The target is citrate lyase subunit beta from Budviciaceae.

Target sequence: MDLLRTLLFLPGNNPGMLQNGGVFGADAVILDLEDAVSPQEKDSARRLVSHALCKVNYGNSRKVVRINPLDCGGAQDIAAIVPCEPDALVLPKIDNVEMLRDVVALIEHAERPGQKPVRIIPYWKPR

Starting binder sequence: GMKILFIYEADGIVLAGDLILDDPNISEEEKKTQISFLDRVERVAKELGEYDEKLQKLIDELKEAILSQ

Backbone model:
Amino acid sequence: MDLLRTLLFLPGNNPGMLQNGGVFGADAVILDLEDAVSPQEKDSARRLVSHALCKVNYGNSRKVVRINPLDCGGAQDIAAIVPCEPDALVLPKIDNVEMLRDVVALIEHAERPGQKPVRIIPYWKPR
Amino acid sequence: GMKILFIYEADGIVLAGDLILDDPNISEEEKKTQISFLDRVERVAKELGEYDEKLQKLIDELKEAILSQ
Repeated sequence: MDLLRTLLFLPGNNPGMLQNGGVFGADAVILDLEDAVSPQEKDSARRLVSHALCKVNYGNSRKVVRINPLDCGGAQDIAAIVPCEPDALVLPKIDNVEMLRDVVALIEHAERPGQKPVRIIPYWKPR
Repeated sequence: GMKILFIYEADGIVLAGDLILDDPNISEEEKKTQISFLDRVERVAKELGEYDEKLQKLIDELKEAILSQ
């Protein structure tokens, strides 16, 4: 997956943007559960994004979800989001390879039989 | 094996590379390509002054995982 082209970030707590994000024809839409979403809205955003993945037509855009860190709700994000068949997950704040293995194990556990594999994108950004 | 897309972003520079971990059938040529990518990330981070202990540890662990396959 090539993320050097057009990427459209959609806040996971904004139903209007989630519903309409496919009209721009971006190479990928990134449905964001992390920095765009306040702590109080994380659970509702998770549900909105799950619903959007299943119901909204994003056309030829890749469907990517940025989850929260594993210890800040990310495991719950994986469990809810992966069965909705995003193309990939963006993983913030990856500190080590064991964390990557933990994410893969959680994804594999959540994937349904015959489902397309969900890719992972560890993303490093200085503070 | 485990196929990931690693992305490094700093100061408007974006480096992206595919890494394959836990693959006993990976070729030595592919390992070399992946190590070269991580060397580039490290070099760019150092030139930007963004190479910290956390990034160093992650890159070292990724390199070890690649080379031990």

All structures and binding changes described here come from computational prediction, and none has been observed in an experiment.

The first variant combines Leu5Phe and Asp22Ala. Leu5, in the binder's first strand, lies against target Ile121 and forms a backbone hydrogen bond with Ile120, while Asp22, in a loop, makes a salt bridge with target Arg101. Computed for this pair: much weaker binding to the target. No reliable bound arrangement emerges. The larger ring may crowd the strand pairing, and alanine cannot form the salt bridge, but the two effects cannot be separated. The starting design remains the template, the best design so far and the one each new variant is built on and compared with.

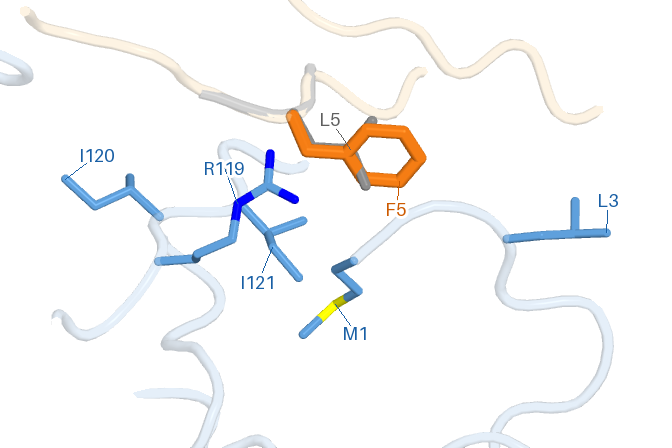
Leu5Phe near target Ile120 and Ile121, with the old side chain in gray, the new one in orange and target residues in blue. These views use one predicted model apiece and draw its polar contacts as dashes; some don't hold up in repeat predictions, and the text doesn't count them.

Tyr8Lys replaces a first-strand ring that rests on target Trp124. If we introduce it, the prediction is far looser binding. The binder shifts, with Lys8 meeting target Leu7 instead, and binder Ile7 loses its backbone hydrogen bond with target Pro122. A flexible, charged chain is probably a poor substitute for an aromatic ring beside tryptophan.

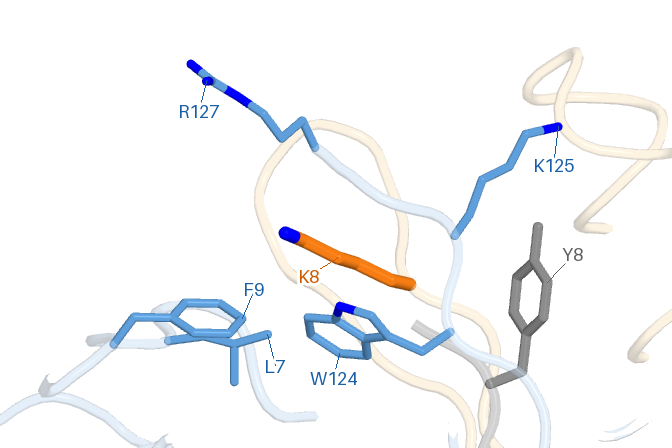
Tyr8Lys with target Leu7, Phe9 and Trp124, the old binder laid onto the new pose.

Next come Phe6Tyr and Glu50Ile. Binder Phe6, in the first strand, contacts target Pro122 and Trp124, and the loop residue Glu50 touches target Pro126. The combination is likely a setback for predicted binding. The binder again shifts, putting Tyr6 against target Ile121 and Ile50 against Arg127. A hydroxyl may be unwelcome in the nonpolar setting of position 6, though either mutation could be responsible.

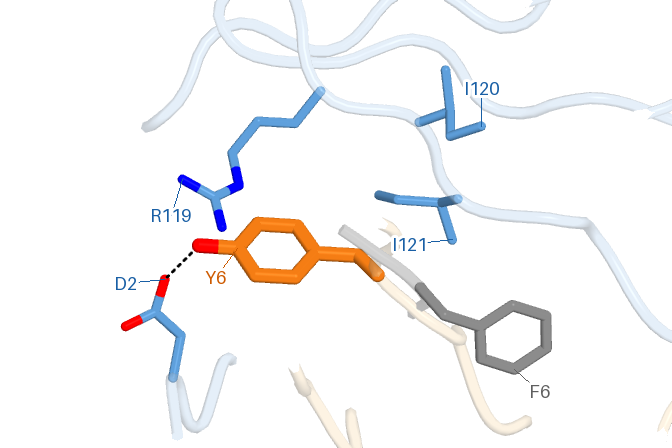
Phe6Tyr with target Arg119, Ile120 and Ile121, the old binder laid onto the new pose.

Ile4Thr alters a first-strand side chain that sits against target Ile120 and Pro122. In this variant, the binder's modelled hold on the target is essentially unchanged. Thr4 reaches the same residues, perhaps because threonine shares isoleucine's branched, strand-friendly shape. With no clear gain, the template keeps Ile4.

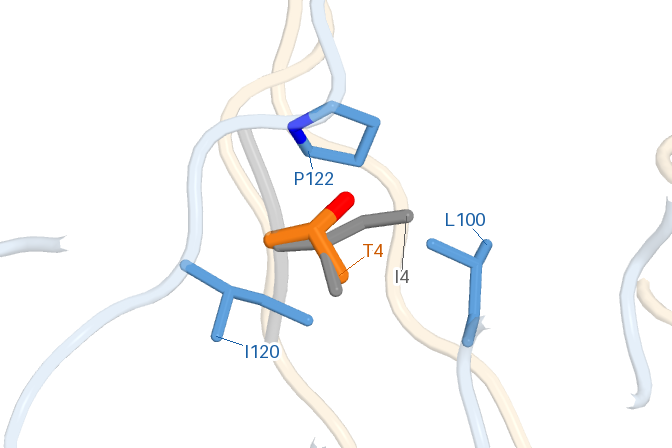
Ile4Thr beside target Leu100, Ile120 and Pro122.

Asp22Glu and Asp52Pro both fall in binder loops, where Asp22 pairs with target Arg101 and Asp52 only grazes target Trp124. With both mutations, predicted affinity roughly matches the template's. Glu22 preserves the salt bridge and Pro52 meets target Pro126, while binder Tyr8 and Ala10 lose their contacts with Trp124 and Pro126, respectively. Gains and losses may cancel, and neither mutation is kept.

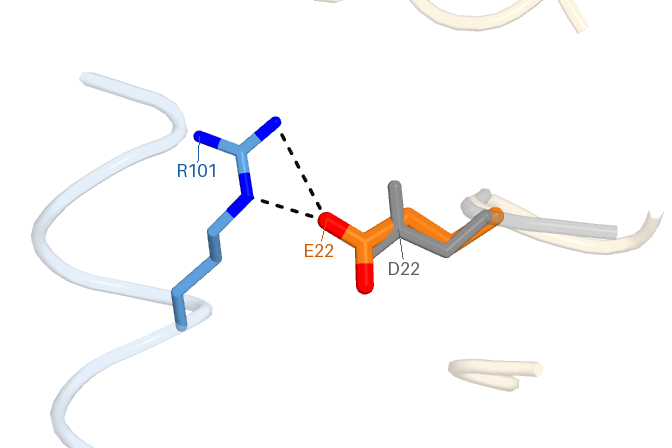
Asp22Glu next to target Arg101.

Ile4Glu is paired with Leu58Met. Ile4 contacts target Ile120 and Pro122, and Leu58, in the binder's second helix, contacts target Asn96 and Trp124. Computed for these mutations: much weaker binding. The complex cannot be modelled with confidence. Placing a charge among nonpolar side chains is usually costly, which makes Glu4 the natural suspect, although Met58 may contribute.

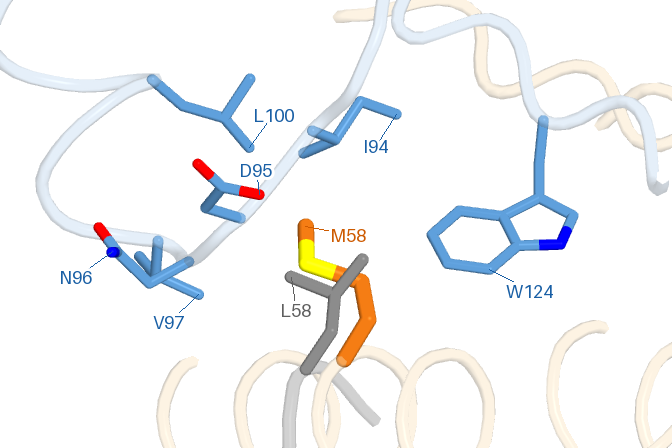
Leu58Met among target Asn96, Val97, Leu100 and Trp124.

The following variant carries Glu9Tyr and Glu61Ile. Glu9, in the first strand, lies along target Tyr123, hydrogen bonds to it, and pairs through its backbone with Trp124. Glu61, in the second helix, touches target Asn96 and Val97 and hydrogen bonds to the Val97 backbone. If we introduce both, we can expect far looser binding. The prediction gives no dependable placement for the binder. Isoleucine has no polar side-chain group and tyrosine holds its hydroxyl much farther out, so hydrogen bonding could suffer at either site.

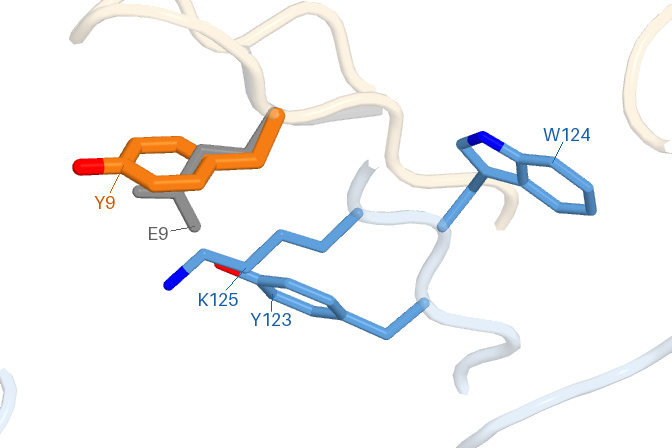
Glu9Tyr near target Tyr123, Trp124 and Lys125, the variant laid onto the earlier design's pose.

Glu9Gln removes the charge from the partner of target Tyr123, and Ala65Met enlarges a second-helix residue that just brushes target Arg101. Together they are likely a major setback for computed binding. The binder's position is again uncertain. Glutamine may accept a hydrogen bond less well than a carboxylate, or methionine may not fit.

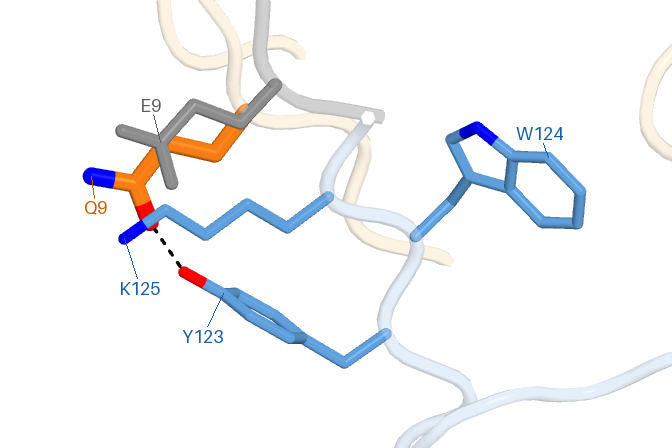
Glu9Gln beside target Tyr123, Trp124 and Lys125.

Ile4Phe returns to the side chain facing target Ile120 and Pro122. In this variant, the binder's predicted hold is much stronger. Phe4 keeps those neighbors and also reaches Leu100, on a target helix. The ring probably fills hydrophobic space that neither isoleucine nor threonine spans, which would also fit the poor showing of the variant containing Glu4. This design becomes the template.

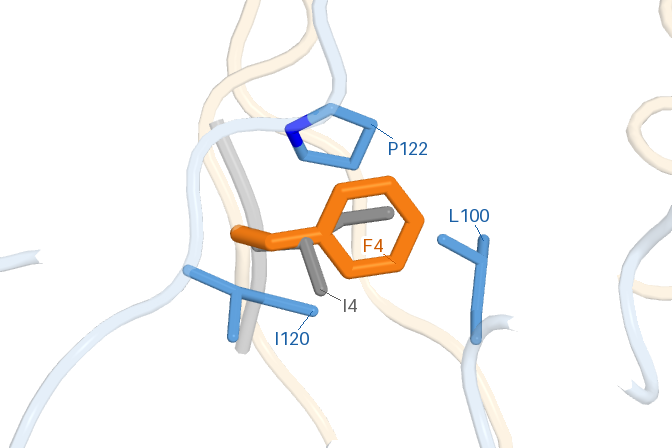
Ile4Phe with target Leu100, Ile120 and Pro122.

Leu21Ile and Glu61Gln are tried together. Leu21, in the binder's second strand, skims target Val97, while Glu61 in this template touches target Asn96 and hydrogen bonds to the Val97 backbone. With these mutations on the binder, predicted affinity increases relative to the template. Gln61 retains the hydrogen bond and lies against both residues, Ile21 lightly touches target Val97 and Arg101, and binder Leu58 gains contact with target Asp95. A neutral amide may sit more comfortably near that acidic residue, but the credit cannot be divided. Both mutations join Phe4 in the template.

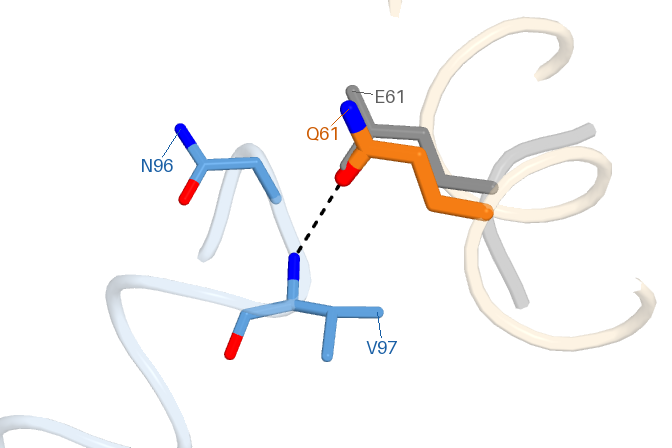
Glu61Gln beside target Asn96 and Val97.

Glu9Lys and Glu50Ala replace the binder's acidic residues at target Tyr123 and Pro126, respectively. Computed for the double mutant: much weaker binding. Ala50 still touches Pro126, and Lys9 keeps its contact with Tyr123 and its backbone pairing with Trp124, but the hydrogen bond to Tyr123 is gone. Tyrosine, glutamine and lysine at position 9 have now all fared badly, suggesting that the carboxylate matters, although each came with a second mutation.

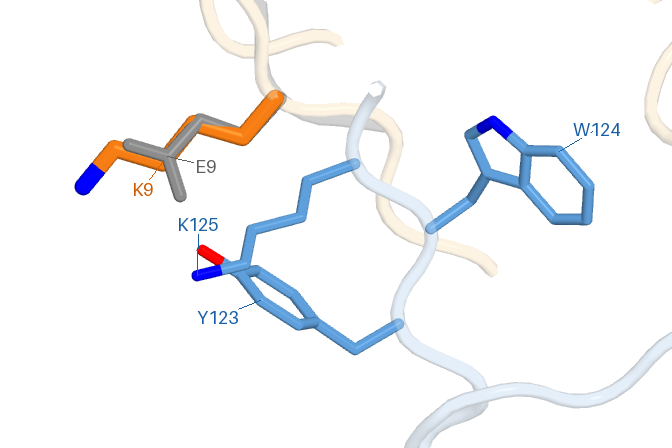
Glu9Lys near target Tyr123, Trp124 and Lys125.

Met2Ile comes with Lys54Asn. Met2, early in the first strand, contacts target Leu100 and Val104, and Lys54, in the second helix, has only a glancing contact with target Asp95. If we introduce the pair, the model shows steady binding. Ile2 trades Leu100 for target Arg101 while keeping Val104, and Asn54 touches target Trp124. These look like even exchanges, and the template stands.

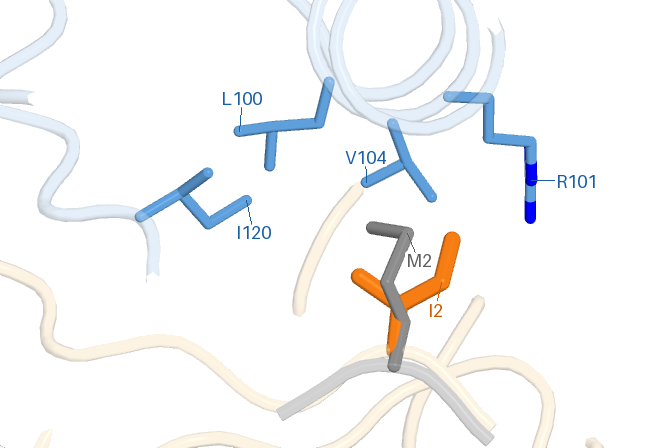
Met2Ile among target Leu100, Arg101, Val104 and Ile120.

Ser36Ala and Glu47Ala lie in the binder's first helix, and neither original residue has a consistent contact with the target. The pair is likely a large setback for predicted binding. The alanines make no consistent contact either, so the interface does not explain the result. An effect on the binder's own fold is possible.

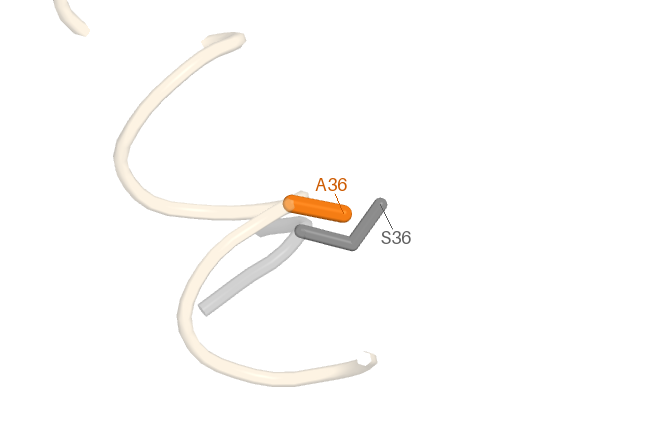
Ser36Ala, with no target residue close enough to be drawn.

Ala10Gln lengthens a small first-strand side chain that touches target Pro126. In this variant, the binder's computed hold is much weaker. Gln10 still meets Pro126, and binder Tyr8 and Glu9 even gain contacts with target Pro126 and Lys125, respectively. The contacts offer no clear explanation, though a long polar side chain may be awkward where a methyl group fits.

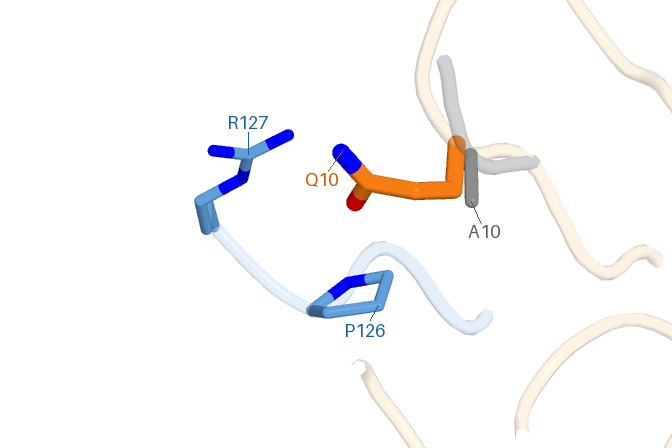
Ala10Gln next to target Pro126 and Arg127.

Met2Ile is now made alone, at the position facing target Leu100 and Val104. With this mutation on the binder, predicted affinity about equals the template's. Ile2 again contacts target Arg101 and Val104, suggesting that either nonpolar side chain serves. Met2 stays.

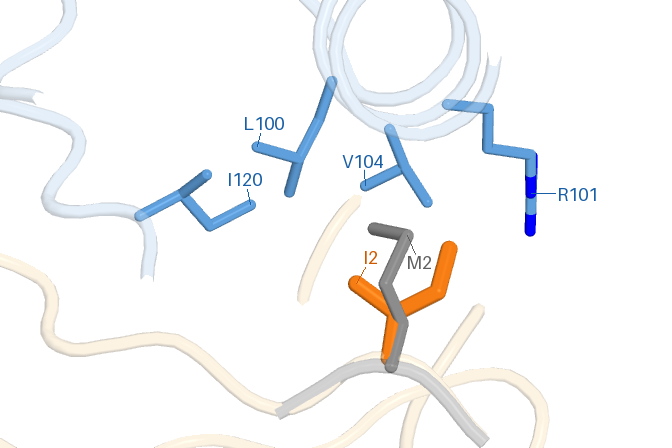
Met2Ile with target Leu100, Arg101, Val104 and Ile120.

Asp52Ser changes the loop residue at the fringe of target Trp124. Computed for Asp52Ser: weaker binding to the target. Ser52 is just as peripheral. Elsewhere, binder Lys54 forms a salt bridge with target Asp95, while binder Lys3 comes near the like charge of target Arg119. That repulsion or a change in the loop's shape may be the cause. Losing the acid is unlikely to be the whole story, since the earlier variant with Pro52 held level.

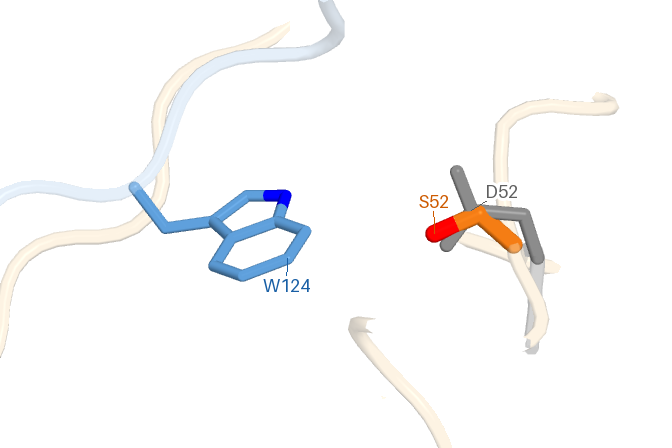
Asp52Ser near target Trp124.

Asp52Ser is then combined with Lys54Asn, changing the binder residues that graze target Trp124 and Asp95, respectively. If we introduce both, the expected result is far looser binding. Each new side chain keeps the same faint contact. Asn54 cannot make the salt bridge that Lys54 formed in the Ser52 variant, which may remove some compensation.

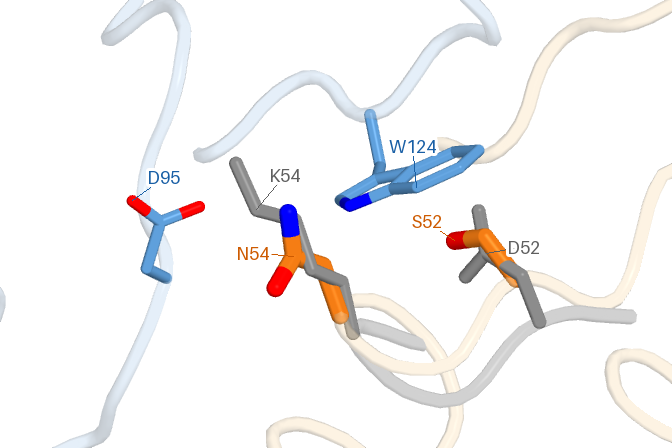
Lys54Asn and Asp52Ser with target Asp95 and Trp124.

Ile13Val accompanies Lys54Asn in another variant. Ile13, in the second strand, has no lasting target contact, and Lys54 skims target Asp95. In the prediction, this pair is likely a wash. Val13 also stays clear of the target, and Asn54 just reaches target Arg127. Asparagine here seems tolerable when binder Asp52 is present, but neither mutation is adopted.

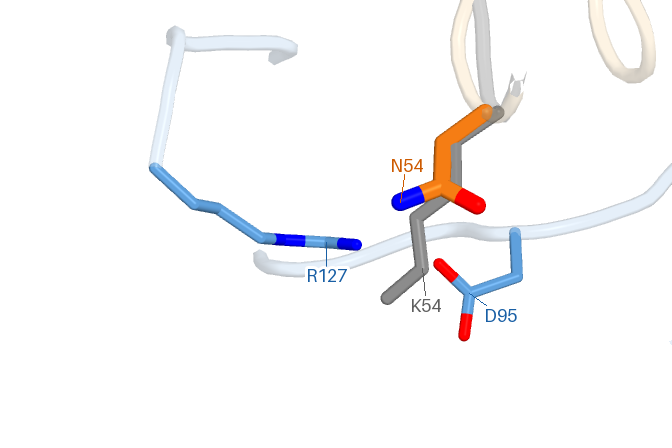
Lys54Asn with target Asp95 and Arg127.

Ser68Ala sits near the end of the second helix, where serine makes no regular contact with the target. In this variant, the binder's modelled hold is about the same. Ala68 also stays off the interface, which probably explains the indifference, and the template is retained.

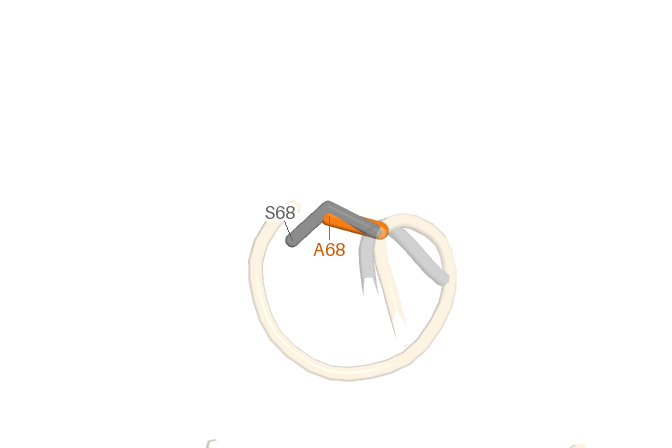
Ser68Ala, with no target residue near enough to be shown.

The best design overall carries Ile4Phe, Leu21Ile and Glu61Gln. It has a confidently modelled interface and is predicted to bind much more tightly than the starting design.

Final binder sequence: GMKFLFIYEADGIVLAGDLIIDDPNISEEEKKTQISFLDRVERVAKELGEYDEKLQKLIDQLKEAILSQ

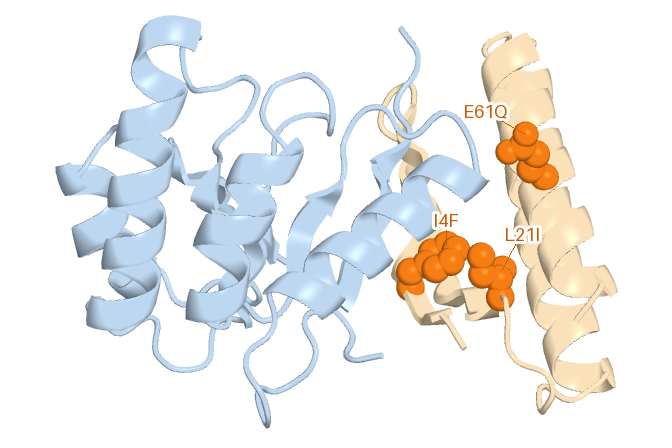
The final complex, with the target in pale blue, the binder in pale orange and the side chains that differ from the start as orange spheres.

For this target, the predictions favor a binder strand that pairs with the target strand from Ile120 to Trp124, using the backbone of binder positions 5, 7 and 9. The clearest gain comes from a large hydrophobic side chain, phenylalanine, at binder position 4, spanning target Leu100, Ile120 and Pro122. Methionine or isoleucine suits binder position 2. Binder Phe6, Tyr8, Leu55 and Leu58 surround target Trp124, Leu5 and Ile7 cover target Ile121, and Leu62 meets target Val97.

Around this core, the predictions favor a small side chain at binder position 10 and, less certainly because the mutations came in pairs, glutamate at 9 for target Tyr123, an acid at 22 for target Arg101, and glutamine at 61 for the target Val97 backbone, alongside Ile21. They argue against lysine at binder position 8, glutamine at 10, serine at 52 and probably a charge at 4. They also caution against assuming that residues away from the interface, such as binder Ser36 and Glu47, are free to change.